# Exploring substitutions in a nanobody against a Bacteroidia zinc-binding protein

Target, a zinc-binding protein from Bacteroidia: MEAKLSGCDKKSVKVVFACSGTADVGELSDLVARKLQKKMKVQMKCLASVGAGVPEMIDSIRGAKILVIDGCSKDCGKLILCKNEISDFTHLRLTELGYTKGATLADAHNVDAVYEVASALL

Starting nanobody, numbered sequentially like the target: QVQLQESGGGLVQAGGSLRLSCAASGSTSSITLLGWYRQAPGKLRELVAAILLGGTLVYADSVKGRFTISRDNAKNTVYLQMNSLKAEDTAVYYCNARTRRGGRVVPYWGQGTQVTVSS

Backbone model:
């Protein structure tokens, strides 16, 4: 089938963005987003494309069910979406789950723990 | 070293309401998340609602608008108000606390309380 996902299903496309920053909590956000894509019908999309204002990317996520995972209070993922006039999304900040920037293991245990919360938000 | 005790479960007709309570005791100052999970027979345990650090509230999509999580910090107690109950809400409901322990976040669980919604 060559057609893009169209409105024929009428179901929301599910999208996840991760801040994927260089800090440990950014790495954790990235790994969780990748697990969501692997285990659920969720597409992890490129946050950098939104940040660059790529029209095709911004149009493709309009109307989707969006989860944005930020590692810390800088909220880069949230800010990028907001600056591109996308305000209808769920936001999860990992430090609010008890992870400390600079003192967080980006391991399977923590990925699974965050996944349990993140999957419920999609 | 966190102990959790649930109460408030029971049998209720569809469309009815229940209020669950969970009292936390022990080393409660390290708690970073308090919340509720549920597990129906043959299904995986799933998050229902949680209160994060800073007071941010999280709800599963399936319960948004019907369930409300709240807490009484003086009593170290979290509540789940469940309205407009449906048969699909039938499950054992578990209180969950998460605590920071080094570079990881470690869960503690209550024993669970049964909620049964009859049609």
């Amino acid at each position: 089938m060559e057609a893009k996902l169209s409105g024929c299903d009428k179901k929301s496309v599910k999208v996840v963005f991760a801040c994927s920053g260089t800090a440990d909590v950014g790495e954790l956000s990235d790994l969780v987003a990748r697990k969501l894509q692997k285990k659920m019908k969720v597409q992890m999309k490129c946050l950098a494309s939104v940040g660059a204002g790529v029209p095709e990317m911004i149009d493709s996520i309009r109307g989707a069910k969006i989860l944005v995972i930020d590692g810390c209070s800088k909220d880069c993922g949230k800010l990028i979406l907001c600056k591109n006039e996308i305000s209808d999304f769920t936001h999860l900040r990992l430090t609010e789950l008890g992870y400390t920037k600079g003192a967080t293991l980006a391991d399977a245990h923590n990925v699974d723990a965050v996944y349990e919360v993140a999957s419920a938000l999609l | 070293q966190v102990q959790l005790q649930e109460s408030g479960g029971g049998l209720v007709q569809a469309g009815g309401s229940l209020r669950l309570s969970c009292a936390a005791s022990g080393s409660t100052s390290s708690i970073t998340l308090l919340g509720w999970y549920r597990q129906a027979p043959g299904k995986l345990r799933e998050l229902v609602a949680a209160i994060l650090l800073g007071g941010t509230l999280v709800y599963a999509d399936s319960v948004k608008g019907r369930f409300t999580i709240s807490r009484d910090n003086a009593k170290n107690t979290v509540y789940l108000q469940m309205n407009s109950l449906k048969a699909e809400d039938t499950a054992v409901y578990y209180c969950n606390a998460r605590t920071r322990r080094g570079g990881r976040v470690v869960p503690y669980w209550g024993q669970g309380t049964q909620v049964t919604v009859s049609s």

All structures and effects described here come from computation, and none has been measured in the laboratory.

## 1. Tyr59Val

Tyr59Val improves predicted binding over the starting nanobody. This CDR2 residue only grazes the target, at Ala120 and Leu121 as tyrosine and at Leu121 as valine. The benefit may be indirect: the nanobody's Tyr37 gains a hydrogen bond to target Glu116, and its Asp61 gains a backbone-to-backbone hydrogen bond with target Ala120. This variant becomes the current lead.

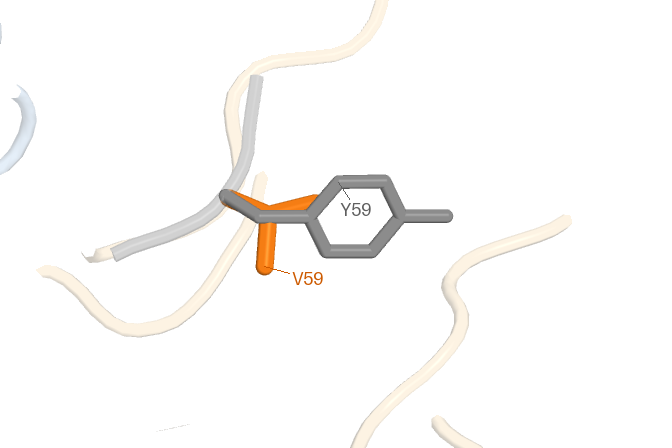
Tyr59Val, with the old side chain in gray and the new one in orange; target residues, blue in the close-ups, are too distant to appear here. Each close-up shows one of several predicted models, with close polar atoms joined by dashes; some don't hold up in repeat predictions, and the text doesn't count them.

## 2. Leu33Val/Leu52Met/Val59Ile/Gly103Ser

With Leu33Val/Leu52Met/Val59Ile/Gly103Ser, predicted binding is greatly reduced. Val33 settles against target Leu97 and Met52 reaches target Leu92, while Ile59 has no lasting contact. In CDR3, Ser103 lies against target Thr104 and Leu105 but lacks glycine's backbone hydrogen bond with Leu105. The Asp61 bond to target Ala120 also disappears. Lost backbone pairing may outweigh the added packing, though no single substitution can be blamed.

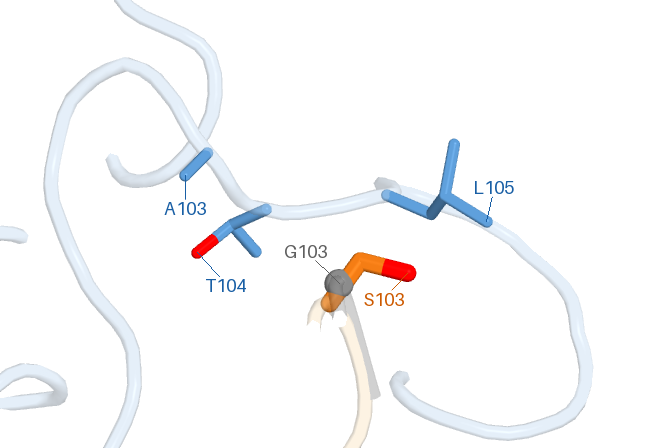
Gly103Ser beside target Ala103, Thr104 and Leu105.

## 3. Thr56Ser/Arg98Ile/Gly102Val/Arg104Val

Thr56Ser/Arg98Ile/Gly102Val/Arg104Val sharply reduces predicted binding. In the current lead, Thr56 hydrogen-bonds to target Glu96, while Arg98 and Arg104 form salt bridges with target Glu116 and Asp107, respectively. The variant cannot be placed reliably on the target, so its contacts are unknown. Removing the positive partners of these acidic residues is a plausible cause.

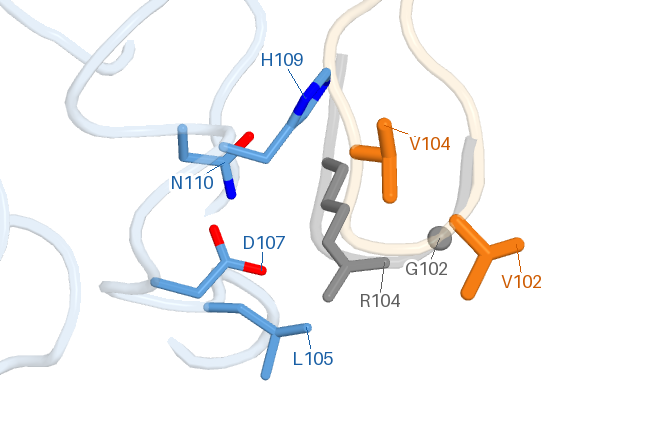
Arg104Val and Gly102Val, with target Leu105, Asp107, His109 and Asn110.

## 4. Val59Met/Gly102Ser/Arg104Trp/Val105Gln

For Val59Met/Gly102Ser/Arg104Trp/Val105Gln, predicted binding is much reduced. Trp104 still rests against target Leu105 and His109 but cannot replace the salt bridge to Asp107. Gln105 hydrogen-bonds to the backbone of target Leu97, while losing valine's backbone bond to His109. Met59 and Ser102 remain marginal. The nanobody's Gly103 and Asp61 also lose their backbone pairings, suggesting a poorer fit at both CDR3 and the framework.

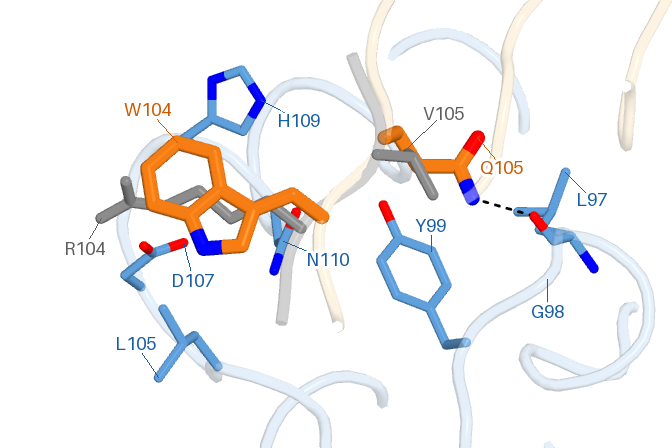
Val105Gln and Arg104Trp near target Leu97, Tyr99, Leu105, Asp107 and His109.

## 5. Leu52Met

Leu52Met on its own reduces predicted binding. Methionine keeps this CDR2 position's contacts with target Glu96 and Leu97 and adds Leu92. However, the nanobody's Asp61 and Arg100 lose hydrogen bonds to the backbone of target Ala120 and Gly98, respectively. The longer side chain may shift the interface enough to cost more than it adds.

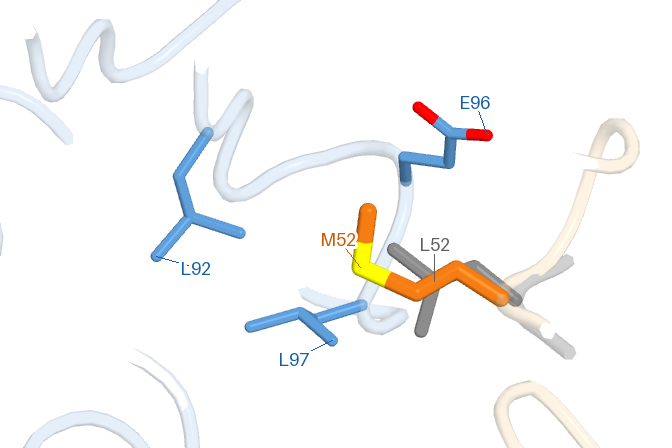
Leu52Met with target Leu92, Glu96 and Leu97.

## 6. Leu33Ile/Gly102Arg

The pair Leu33Ile/Gly102Arg leaves predicted binding greatly reduced. In CDR1, Ile33 sits against target Leu97, which leucine only brushed, and in CDR3, Arg102 merely skims target Leu105. These local changes explain little. The cost may lie elsewhere, as the nanobody's Tyr37, Asp61 and Arg100 all lose hydrogen bonds to the target. The current lead still carries only Tyr59Val.

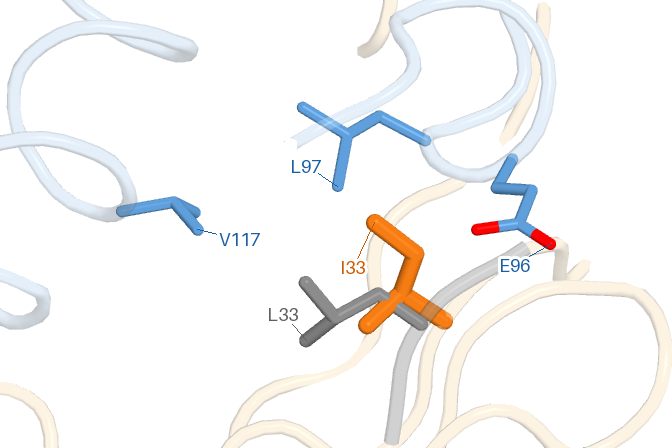
Leu33Ile with target Glu96, Leu97 and Val117.

## 7. Leu33Phe/Thr56Arg

With Leu33Phe/Thr56Arg, predicted binding is improved. Phe33 nestles against target Leu97 and Val117, hydrophobic residues that leucine hardly reached. In CDR2, Arg56 replaces threonine's hydrogen bond to target Glu96 with a salt bridge and also bonds to the backbone of His91. Fuller packing and charge pairing could each contribute, but their shares cannot be separated. Both substitutions join the current lead.

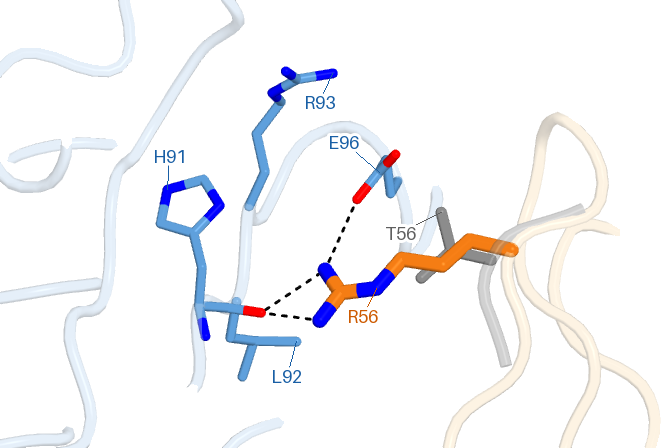
Thr56Arg with target His91, Leu92, Arg93 and Glu96.

## 8. Phe33Trp/Leu53Asn/Arg56Ser/Val105Tyr

Phe33Trp/Leu53Asn/Arg56Ser/Val105Tyr brings a large reduction in predicted binding. Trp33 touches the same residues as phenylalanine, but Asn53 loses leucine's packing and backbone hydrogen bond with target Glu96, and Ser56 offers that glutamate only a neutral hydrogen bond. Tyr105 gives up contacts with target Tyr99 and Asn110, and Gly103 loses its pairing with target Leu105. A looser hold by both CDR2 and CDR3 is the likely explanation.

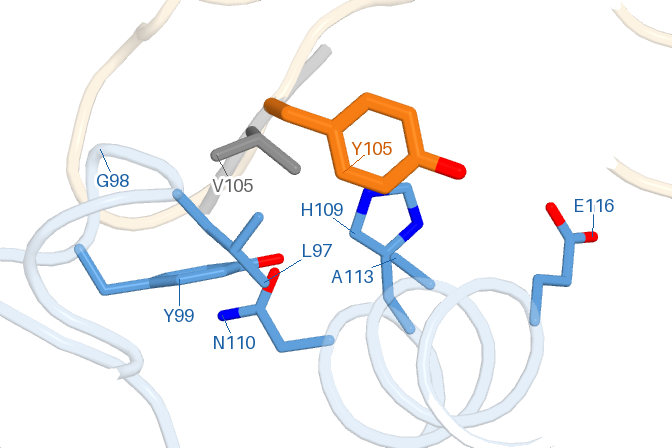
Val105Tyr amid target residues including Tyr99, His109 and Asn110.

## 9. Arg98Gln

Arg98Gln reduces predicted binding. The CDR3 arginine forms a salt bridge with target Glu116, lies against Ala113 and hydrogen-bonds to its backbone. Glutamine, shorter and uncharged, makes no persistent contact, and the nanobody's Tyr37 also loses its bond to Glu116. Arginine's reach and charge appear to suit this helix, and the current lead stays as it is.

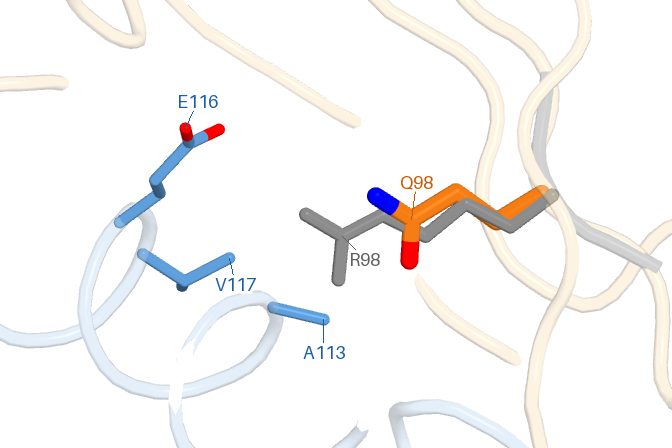
Arg98Gln with target Ala113, Glu116 and Val117.

## 10. Arg56Ile/Arg98Tyr/Arg104Lys/Pro107Asn

Under Arg56Ile/Arg98Tyr/Arg104Lys/Pro107Asn, predicted binding is severely reduced. The substitutions remove the arginines paired with target Glu96, Glu116 and Asp107, and only Lys104 retains a positive charge. Pro107 had just a glancing contact with target His109. Lost charge pairing may be responsible, but the modelled complex is too uncertain to show new contacts.

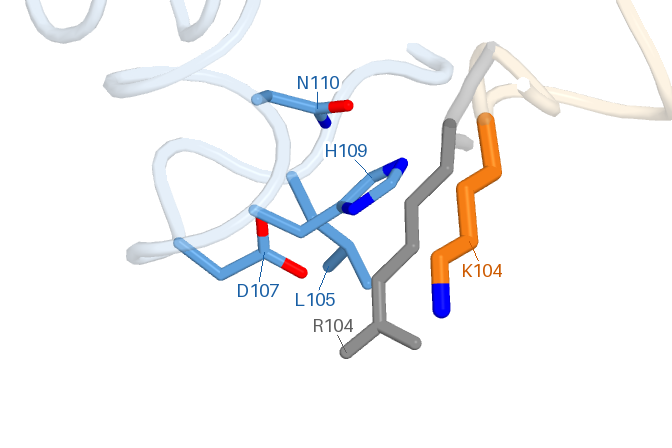
Arg104Lys with target Leu105, Asp107, His109 and Asn110.

## 11. Leu52Phe/Leu53Trp/Arg98Lys/Gly102Arg

Leu52Phe/Leu53Trp/Arg98Lys/Gly102Arg greatly reduces predicted binding. Phe52 extends to target Leu92 and Trp53 to target Gly98, while Arg102 finds no stable partner. Lys98 keeps the salt bridge with target Glu116 but trades Ala113 for Val117. In the framework, Leu47 loses target Val117 and Asp61 loses its bond to target Ala120. As with Met52, extra bulk may unsettle the fit, although this combination cannot establish that.

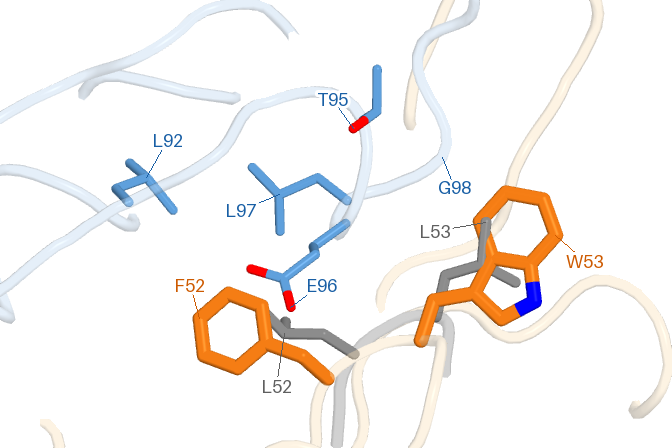
Leu52Phe and Leu53Trp near target Leu92, Glu96, Leu97 and Gly98.

## 12. Leu53Tyr/Arg98Gln/Arg100Ile/Pro107Gln

For Leu53Tyr/Arg98Gln/Arg100Ile/Pro107Gln, predicted binding is improved. Tyr53 preserves the contacts with target Glu96 and adds Gly98. In CDR3, Ile100 exchanges arginine's hydrogen bond to the target Gly98 backbone for packing against Gly98 and Tyr99, while Gln107 only brushes target Ala113.

Gln98 again makes no lasting contact, and Tyr37 again loses its hydrogen bond. Since Arg98Gln was unfavorable alone, the other substitutions presumably compensate, perhaps by covering the target's Gly98–Tyr99 loop. All four enter the current lead.

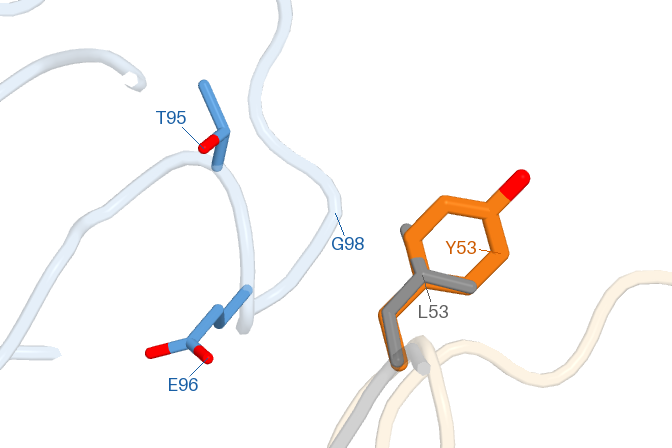
Leu53Tyr with target Thr95, Glu96 and Gly98.

## 13. Thr32Val

Thr32Val leaves predicted binding essentially unchanged. In CDR1, threonine hydrogen-bonds to the backbone of target Leu97 and rests against Gly98. Valine, similar in shape but without the hydroxyl, makes close contact with both residues. Packing seems to offset the lost bond, and the current lead keeps threonine.

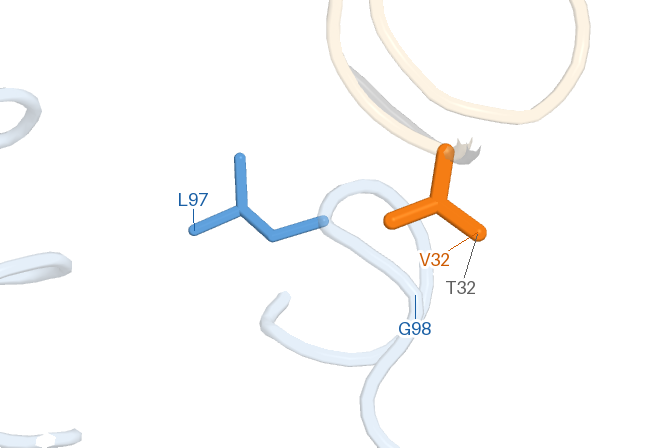
Thr32Val beside target Leu97 and Gly98.

## 14. Leu52Ile/Arg104Gly

With Leu52Ile/Arg104Gly, predicted binding is reduced. Ile52 contacts the same residues as leucine, but Gly104 gives up arginine's salt bridge to target Asp107 and its packing against Leu105 and His109. Elsewhere, the nanobody's Val58 gains contact with target Leu121, while Phe33 loses target Leu97. The missing arginine is the more evident cost, though isoleucine may share responsibility.

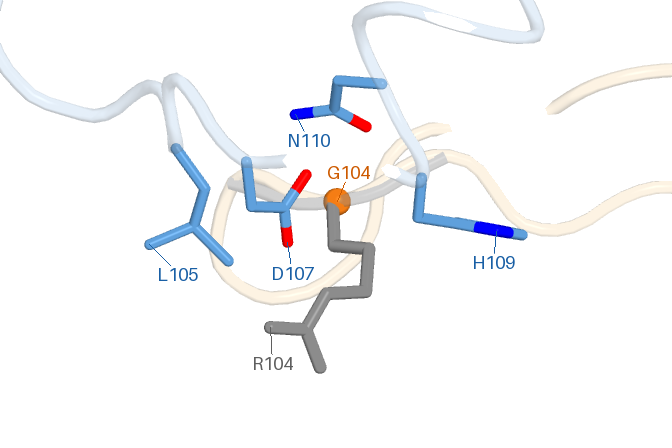
Arg104Gly with target Leu105, Asp107, His109 and Asn110.

## 15. Tyr53Val

After Tyr53Val, predicted binding is about the same. Valine loses the contact with target Gly98 but retains the packing and backbone hydrogen bond with Glu96. The aromatic ring therefore seems dispensable, which suggests it was not the main source of the gain in variant 12. The current lead keeps tyrosine.

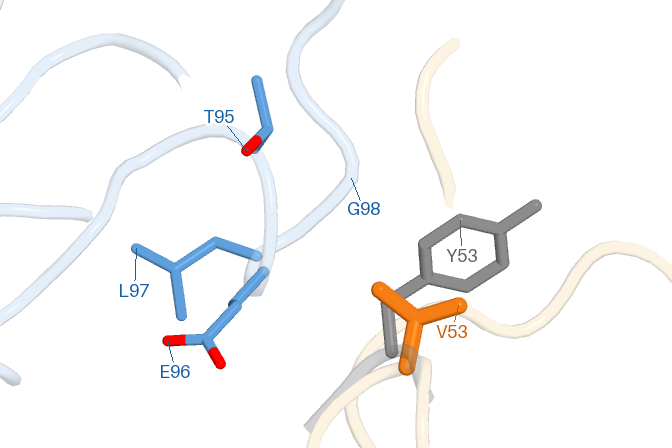
Tyr53Val with target Thr95, Glu96, Leu97 and Gly98.

## The final design and the target's preferences

Variant 12 is the best overall, carrying Leu33Phe/Leu53Tyr/Thr56Arg/Tyr59Val/Arg98Gln/Arg100Ile/Pro107Gln. Its interface is modelled with confidence, and its predicted binding is greatly improved over the start.

Final nanobody: QVQLQESGGGLVQAGGSLRLSCAASGSTSSITFLGWYRQAPGKLRELVAAILYGGRLVVADSVKGRFTISRDNAKNTVYLQMNSLKAEDTAVYYCNAQTIRGGRVVQYWGQGTQVTVSS

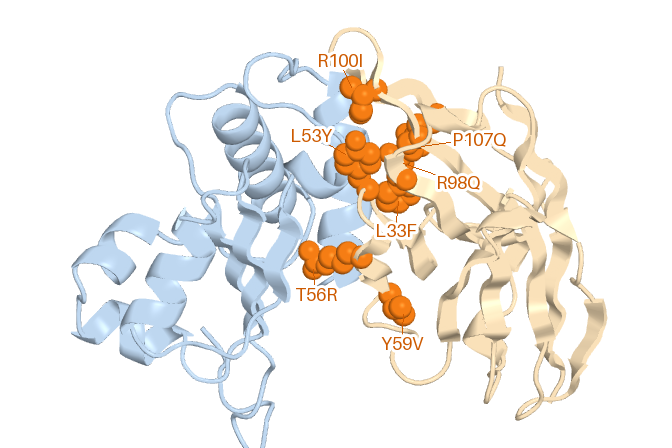
The final complex, with the target in pale blue, the nanobody in pale orange and the side chains that differ from the start as orange spheres.

The predictions favor hydrophobic cover for the target's Leu97–Tyr99 stretch and the nearby Val117 and Ala120. The nanobody supplies this through an aromatic ring at 33, leucine at 47 and 52, and isoleucine at 100. Position 32 accepts threonine or valine, and valine is preferred to tyrosine at 59.

They also favor positive partners for the target's acidic residues: Arg56 for Glu96 and Arg104 for Asp107. Target Glu116 pairs with framework Arg45 in the final design and lies against Tyr37. Arg98 served it better than glutamine when compared alone, but can be given up in combination. In the other direction, the nanobody's Asp61 forms a salt bridge with target Lys65.

Backbone hydrogen bonds complete the favored interface. Position 53 pairs with target Glu96, a bond kept by the hydrophobic and aromatic side chains tried but absent with asparagine. The nanobody's Gly103 and Val105 hold target Leu105 and Asn110, and its Asp61 pairs with target Ala120.

The models argue against methionine at 52 and against removing several salt-bridging arginines together. Replacing Gly102, Gly103, Arg104 or Val105 also looks risky, although these were only changed in combinations. Extra packing is generally not favored when it comes at the expense of the backbone hydrogen bonds that appear to hold the nanobody in place.